# Editing a nanobody against an FHA domain-containing protein

Target, an FHA domain-containing protein: MKSKGKLAIHINNFGGATFVVTAPDVEGRIIGRSGNQDGFMPDIDLNDYGAREAGVSRRHAVLVNYGGDVHIIDLDSVNGTFINGERLMPNQPYRFDQGDQISIGNLVLQIEPLAEK

Starting nanobody, numbered sequentially rather than by an antibody scheme: QVQLQESGGGLVQPGGSLRLSCSASGSSYIFLKMGWYRQALGKQRELVANINTGGTEAYIDSVKGRFTISRDNAKNMVYLQMNSLKPEDTAVYFCNAKVVRRRDTSILEEYWGQGTQVTVSS

In silico complex, binder last:
Amino acid sequence: MKSKGKLAIHINNFGGATFVVTAPDVEGRIIGRSGNQDGFMPDIDLNDYGAREAGVSRRHAVLVNYGGDVHIIDLDSVNGTFINGERLMPNQPYRFDQGDQISIGNLVLQIEPLAEK
Amino acid sequence: QVQLQESGGGLVQPGGSLRLSCSASGSSYIFLKMGWYRQALGKQRELVANINTGGTEAYIDSVKGRFTISRDNAKNMVYLQMNSLKPEDTAVYFCNAKVVRRRDTSILEEYWGQGTQVTVSS
């Protein structure tokens, strides 16, 4: 999918929630969880959605612009990043499409371009 | 010290709109994430929407498409535009901020406003 405009990131767990994020350009969009008392906060902060129990690392994965398309990179997370159940090699970019299930540890996300209105 | 002040609540008919505002004070702080929680009578406080310094917005699904959070970093203001209001949106709405001190960014602190009532009733 093209890395421009905004992305919607849907959480399928815990009653459902949606993030709206600017697609990555020069800088990536970090997916992970904040802690209770430290100052680190990822761009997509899964802390409110059971991230600790789901095995989400603080810096778990990153969305990047690679060749004009959105890619995901696992940041050597403890419990891994998966596309449709297949575990990603750490620190390597993987292309994905709308409709793919992306697992951050045990939390499942779906990512799509946000329709402009 | 951080102080959060909400405004813009009120009584509105179903289908109506309100815009909540939250002003934040605390020049010694960096506001990492600001947002809105709500608490209906007899219920626990629940997240509604938040926005971080990078502009990432998050919404619970029951308000997605109806509510829009936005932020004015220059004024330390956060807004919640609430459209297509329903009786189940009736609650006290609280502004929330997660911050670090400019001198010590290793310590995360959380602050709450006093709340503003939103009532959706025919």
């Amino acid at each position: 999918m093209k890395s421009k405009g905004k992305l919607a990131i849907h959480i399928n767990n815990f009653g459902g929630a949606t993030f709206v994020v600017t697609a990555p350009d020069v800088e990536g969009r970090i997916i992970g969880r904040s802690g209770n008392q430290d100052g680190f906060m990822p761009d997509i902060d899964l802390n409110d959605y059971g991230a600790r129990e789901a095995g989400v690392s603080r810096r778990h994965a990153v969305l990047v612009n690679y060749g004009g398309d959105v890619h995901i990179i696992d940041l050597d997370s403890v419990n891994g990043t998966f596309i449709n159940g297949e575990r990603l090699m750490p620190n390597q970019p993987y292309r994905f499409d709308q409709g793919d299930q992306i697992s951050i540890g045990n939390l499942v996300l779906q990512i799509e371009p946000l329709a402009e209105k | 010290q951080v102080q959060l002040q909400e405004s813009g609540g009120g009584l509105v008919q179903p289908g109506g709109s309100l815009r909540l505002s939250c002003s934040a004070s605390g020049s010694s702080y960096i506001f990492l994430k600001m947002g809105w929680y709500r608490q209906a009578l007899g219920k626990q406080r629940e997240l509604v929407a938040n926005i971080n310094t990078g502009g990432t917005e998050a919404y619970i699904d029951s308000v997605k498409g109806r509510f829009t959070i936005s932020r004015d970093n220059a004024k330390n203001m956060v807004y919640l535009q609430m459209n297509s209001l329903k009786p189940e949106d009736t609650a006290v709405y609280f502004c929330n901020a997660k911050v670090v001190r400019r001198r010590d960014t290793s310590i995360l602190e959380e602050y709450w406003g006093q709340g503003t009532q939103v009532t959706v009733s025919s």

All structures and outcomes here come from computational prediction, and none has been confirmed by experiment.

## CDR2, CDR3 and the target's Q37–G39 loop

Binder Y59 and L108 form backbone hydrogen bonds with target T18 and Q37, respectively, and L108 also rests against Q37. What does Y59D+L108F do?

Result: Predicted affinity is far lower, and no reliable binding arrangement emerges. Either the new charge or the bulkier ring could be responsible.

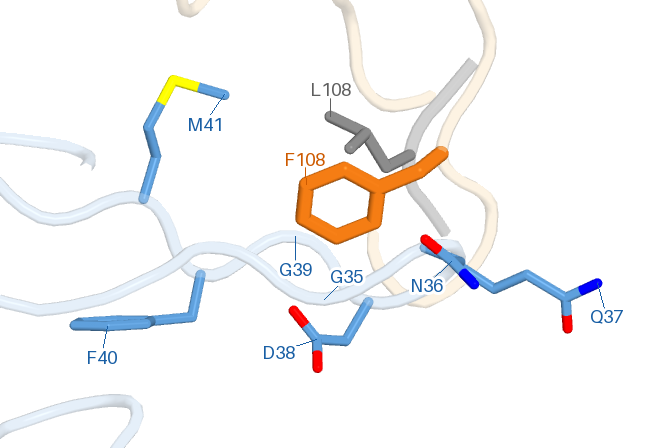
L108F is overlaid on the parent's pose beside target G35–M41, with the old side chain gray, the new one orange and target residues blue. Dashes in these pictures mark polar contacts in a single prediction; the discussion ignores those that don't recur across predictions.

Binder E57 lies against target V20 and pairs with its backbone, while binder S106 grazes target Q37–G39. How does E57Y+S106I fare?

Result: The variant is expected to be a much weaker binder. Y57 keeps the V20 contacts and I106 bonds to the backbone of target D38 and G39, but binder T56 and D61 lose hydrogen bonds to target D43 and T18. Neither edit can be singled out.

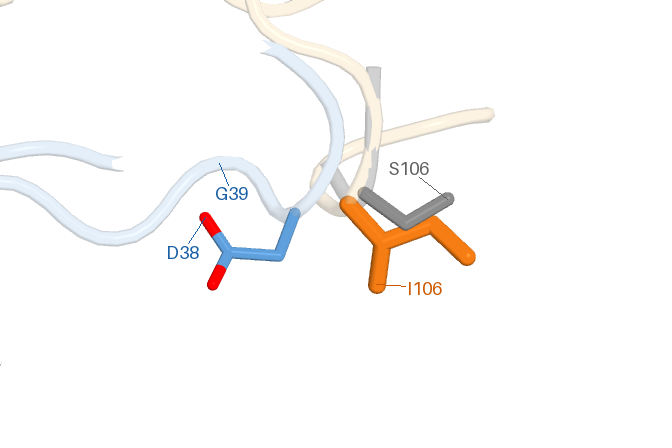
S106I is shown with target D38 and G39.

Binder T105, in CDR3, only brushes target G39. What happens with T105P?

Result: The edit is predicted to impair binding severely, and the nanobody can no longer be placed with confidence. Proline restricts the backbone and removes its amide hydrogen, which may distort CDR3.

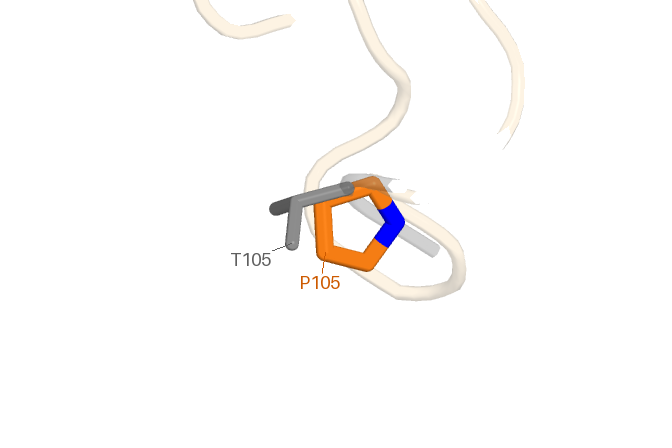
T105P is overlaid on the parent's pose, with no target residue near enough to draw.

Binder I107 makes glancing contact with target Q37 and G39. What does I107T do?

Result: Predicted affinity is higher, and this variant becomes the parent. T107 touches the loop just as lightly, while binder K64 gains a hydrogen bond to target T18. A small polar side chain may suit this polar loop better than a hydrophobic one.

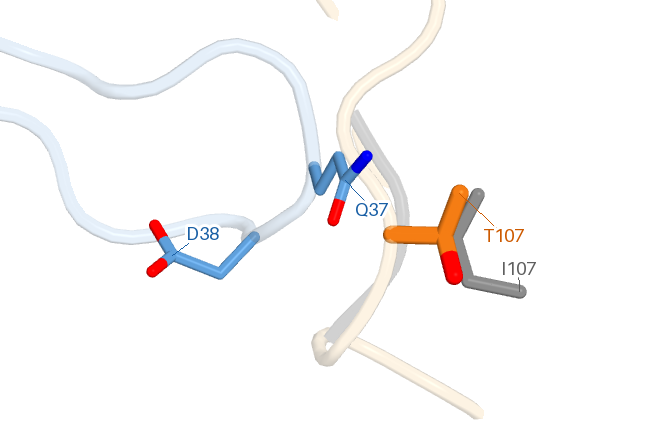
I107T is shown with target Q37 and D38.

Next door, binder S106 still skims target Q37–G39. How does S106N compare with the parent?

Result: It is expected to be a much weaker binder. The contacts stay the same and do not explain the drop.

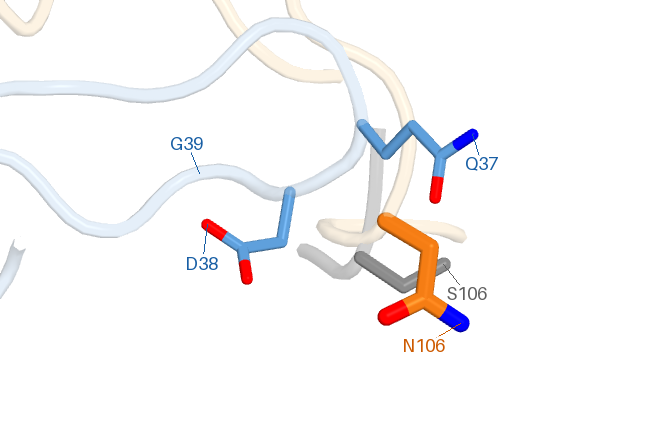
S106N is shown with target Q37, D38 and G39.

Binder T107 sits at the fringe of target Q37 and G39. What follows from T107N?

Result: Predicted affinity is about the same, and the parent keeps threonine. N107 grazes only Q37, consistent with a position where polarity matters more than any particular contact.

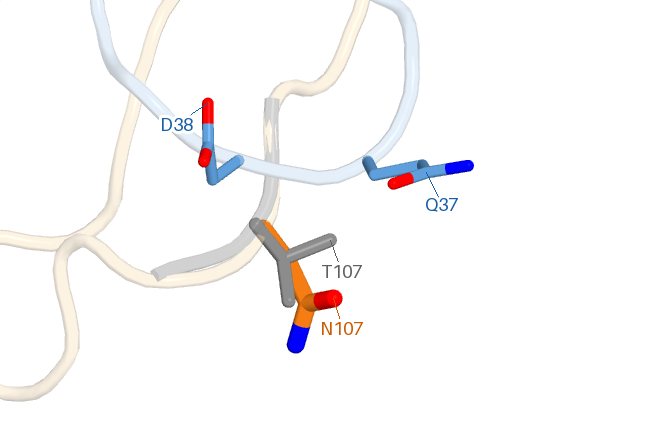
T107N is shown with target Q37 and D38.

## The A17–T22 strand and the acidic patch

In CDR2, binder E57 pairs with the backbone of target V20 and leans on that residue. What does E57F do?

Result: It is predicted to improve binding and is carried forward. F57 keeps both interactions, and its nonpolar ring probably suits valine better than a carboxylate does. Binder Y59 and L108 gain packing against target T18 and M41, and binder S106 gains a backbone bond to target G39. In exchange, binder K64 leaves T18 and binder T56 loses its bond to target D43.

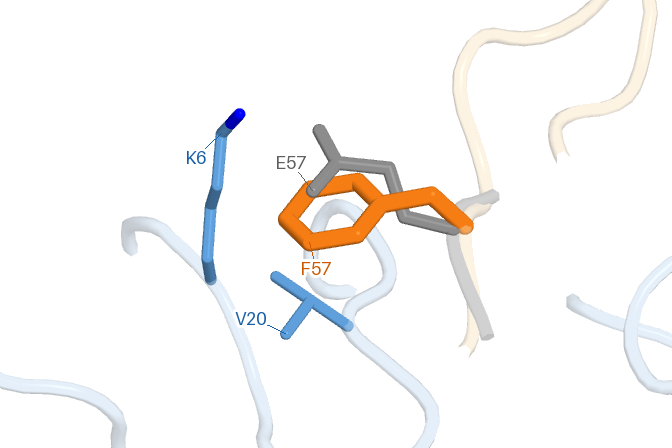
E57F is shown with target K6 and V20.

Binder K33, in CDR1, lies against target M41 and forms salt bridges with D45 and D48, while binder S106 bonds to target G39. How does K33R+S106N fare?

Result: Predicted affinity is far lower. N106 adds a backbone bond to target D38, but R33 bridges only to D45. Binder L47, N52 and V100 also lose interactions with target D48, D43 and G39, respectively. This pair alone cannot show which edit is responsible.

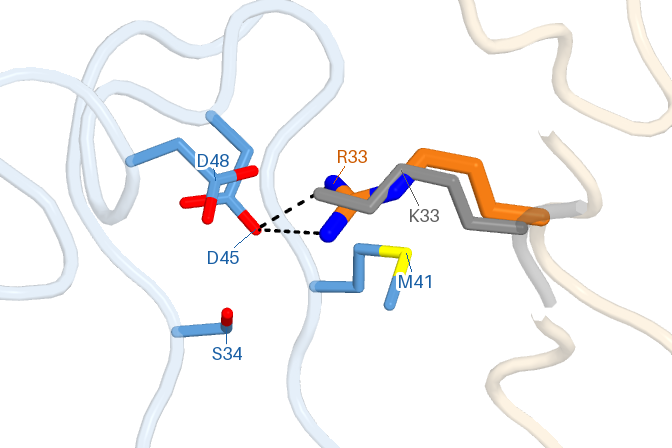
K33R is shown with target S34, M41, D45 and D48.

What if K33R alone replaces the binder lysine that spans target D45 and D48?

Result: This too is predicted to impair binding greatly. R33 settles against target M41 and D45 without the D48 bridge, and the same surrounding interactions vanish. The charge is unchanged, so arginine's longer, broader shape is the likely problem.

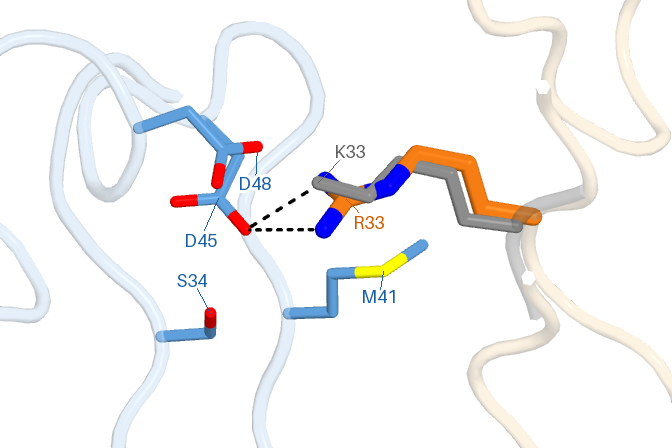
K33R on its own is shown with target S34, M41, D45 and D48.

Binder A58 is tucked against target F19. What happens with A58V?

Result: A much weaker binder is expected. V58 touches target T18 as well as F19, but binder K33 and L47 lose their hold on target D48, and binder S106 loses its bond to target G39. The extra bulk may wedge the partners apart.

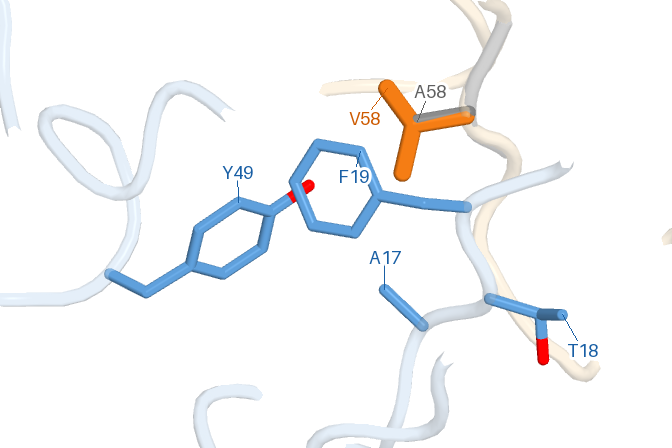
A58V is shown with target A17, T18, F19 and Y49.

Binder F57 rests on target V20, whereas binder R103 has no lasting contact with the target. What does F57E+R103D do?

Result: Predicted affinity is much lower. E57 keeps the V20 contacts and binder T56 regains its bond to target D43, but binder Y59 loses packing against target T18, and binder V100 and S106 lose interactions with target G39. Undoing E57F probably contributes, and added negative charge may be unwelcome near this acidic surface.

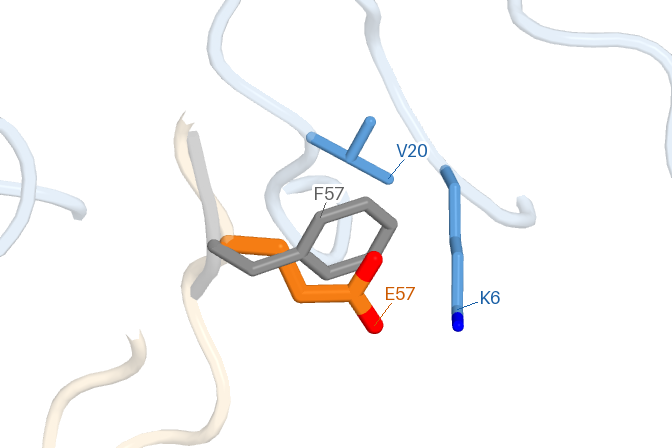
F57E is shown with target K6 and V20.

## The surfaces around target V21, G39 and M41

Binder T56 sits against target V21. How does T56W fare?

Result: It is predicted to impair binding sharply. The nanobody shifts, with W56 meeting target N12, V108 and Q110 instead, and binder K33 loses its bridge to target D48, among other losses. Tryptophan may be too large for the original site.

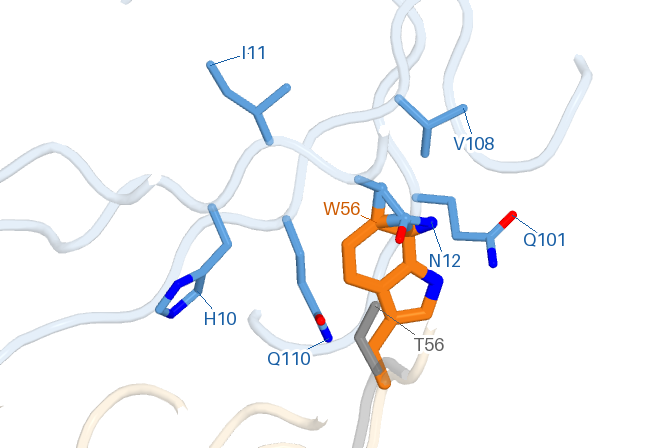
T56W is shown near target N12, V108 and Q110, with the parent overlaid on the variant's pose.

Binder K98, in CDR3, leans on target M41. What does K98R do?

Result: Predicted affinity is essentially unchanged, and lysine stays. R98 makes the same contact, suggesting that either long side chain can supply this packing.

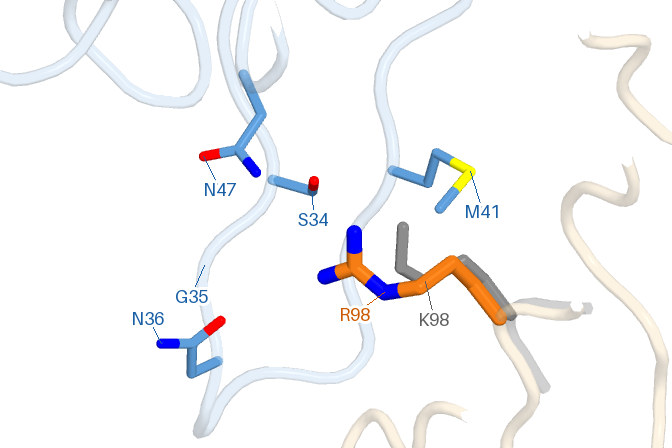
K98R is shown with target S34–N36, M41 and N47.

Binder T56 touches target V21, and binder V100 touches target G39. What comes of T56F+V100R?

Result: The variant is expected to be a stronger binder and becomes the parent. F56 spreads across target V21, T22, R29 and D43, while R100 keeps the G39 contact and adds a hydrogen bond to its backbone. Binder T105 now pairs with G39 and binder S106 with target D38. Binder L108 moves from target M41 to G39, and binder N52 loses its bond to D43. The gain could come from a ring that fits, the new loop bonds, or both.

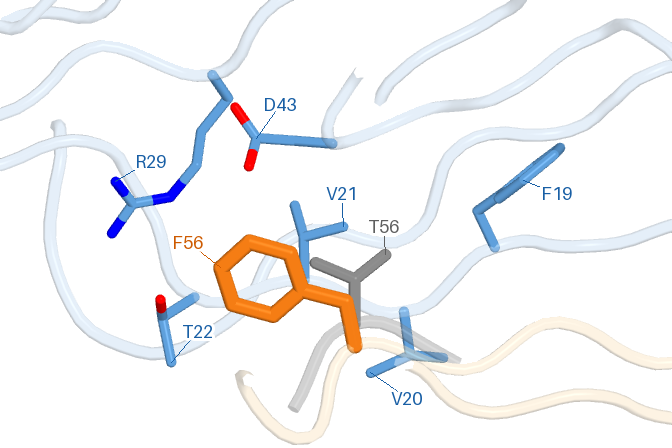
T56F is shown with target F19–T22, R29 and D43.

Binder Y59 lies against target T18 and pairs with its backbone. What happens when Y59F removes the hydroxyl?

Result: Predicted affinity hardly moves, and the parent keeps tyrosine. F59 preserves both interactions, so the hydroxyl appears dispensable.

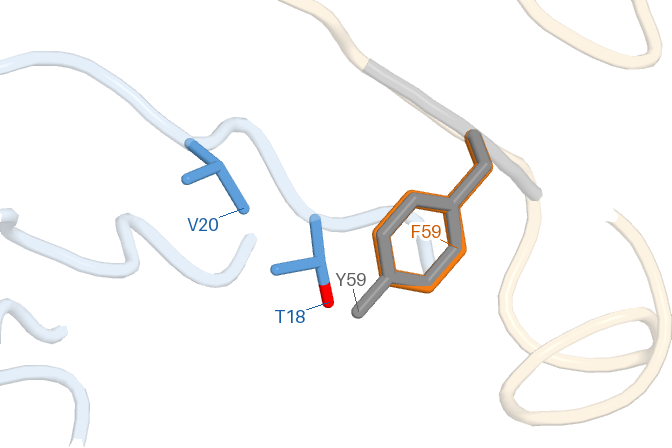
Y59F is shown with target T18 and V20.

Binder L108 now rests against target G39. How does L108Q fare?

Result: Predicted affinity is lower. Q108 bonds to the backbone of target D38 and F40, but the G39 packing goes, as does binder R100's bond to G39. The new polar contacts apparently do not repay these losses.

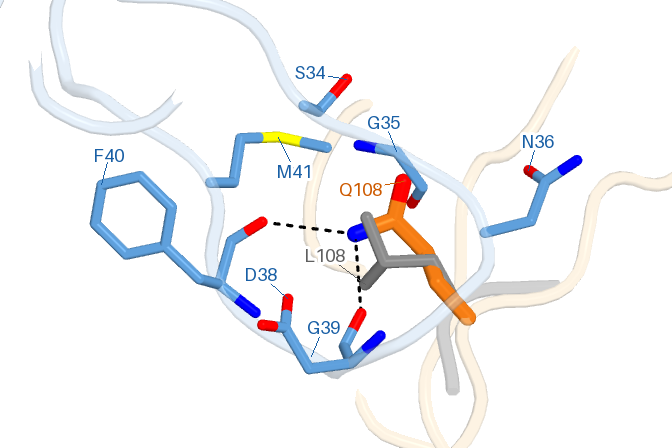
L108Q is shown with target S34–N36 and D38–M41.

## The whole interface

The best design carries T56F+E57F+V100R+I107T. Its interface is modelled with confidence, and its predicted affinity is far higher than the starting nanobody's.

Its sequence: QVQLQESGGGLVQPGGSLRLSCSASGSSYIFLKMGWYRQALGKQRELVANINTGGFFAYIDSVKGRFTISRDNAKNMVYLQMNSLKPEDTAVYFCNAKVRRRRDTSTLEEYWGQGTQVTVSS

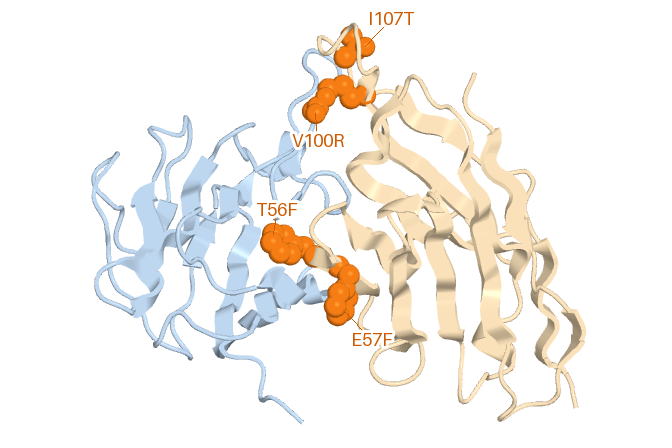
The final complex shows the target in pale blue and the binder in pale orange, with side chains that differ from the start as orange spheres.

Along the target's strand, the predictions favor backbone pairing from binder positions 57 and 59 to target V20 and T18, with binder D61 holding target G16–T18. They favor phenylalanine at 57, a small alanine at 58, and either tyrosine or phenylalanine at 59. Phenylalanine is also favored at 56, though it was tested only alongside V100R.

At the acidic patch, they favor lysine at binder position 33, reaching both target D45 and D48, with framework Y37 and L47 also engaging D48. Binder L32, K33 and K98 surround target M41, and arginine serves about equally well at 98. Against target Q37–G39, they favor a CDR3 that bonds to the loop's backbone through R100, T105 and S106, with a small polar residue at 107 and leucine at 108.

The predictions argue against binder tryptophan at 56, valine at 58, arginine at 33, proline at 105, asparagine at 106 and glutamine at 108. Several of these add a local contact while disturbing others, so an edit is best judged across the whole interface.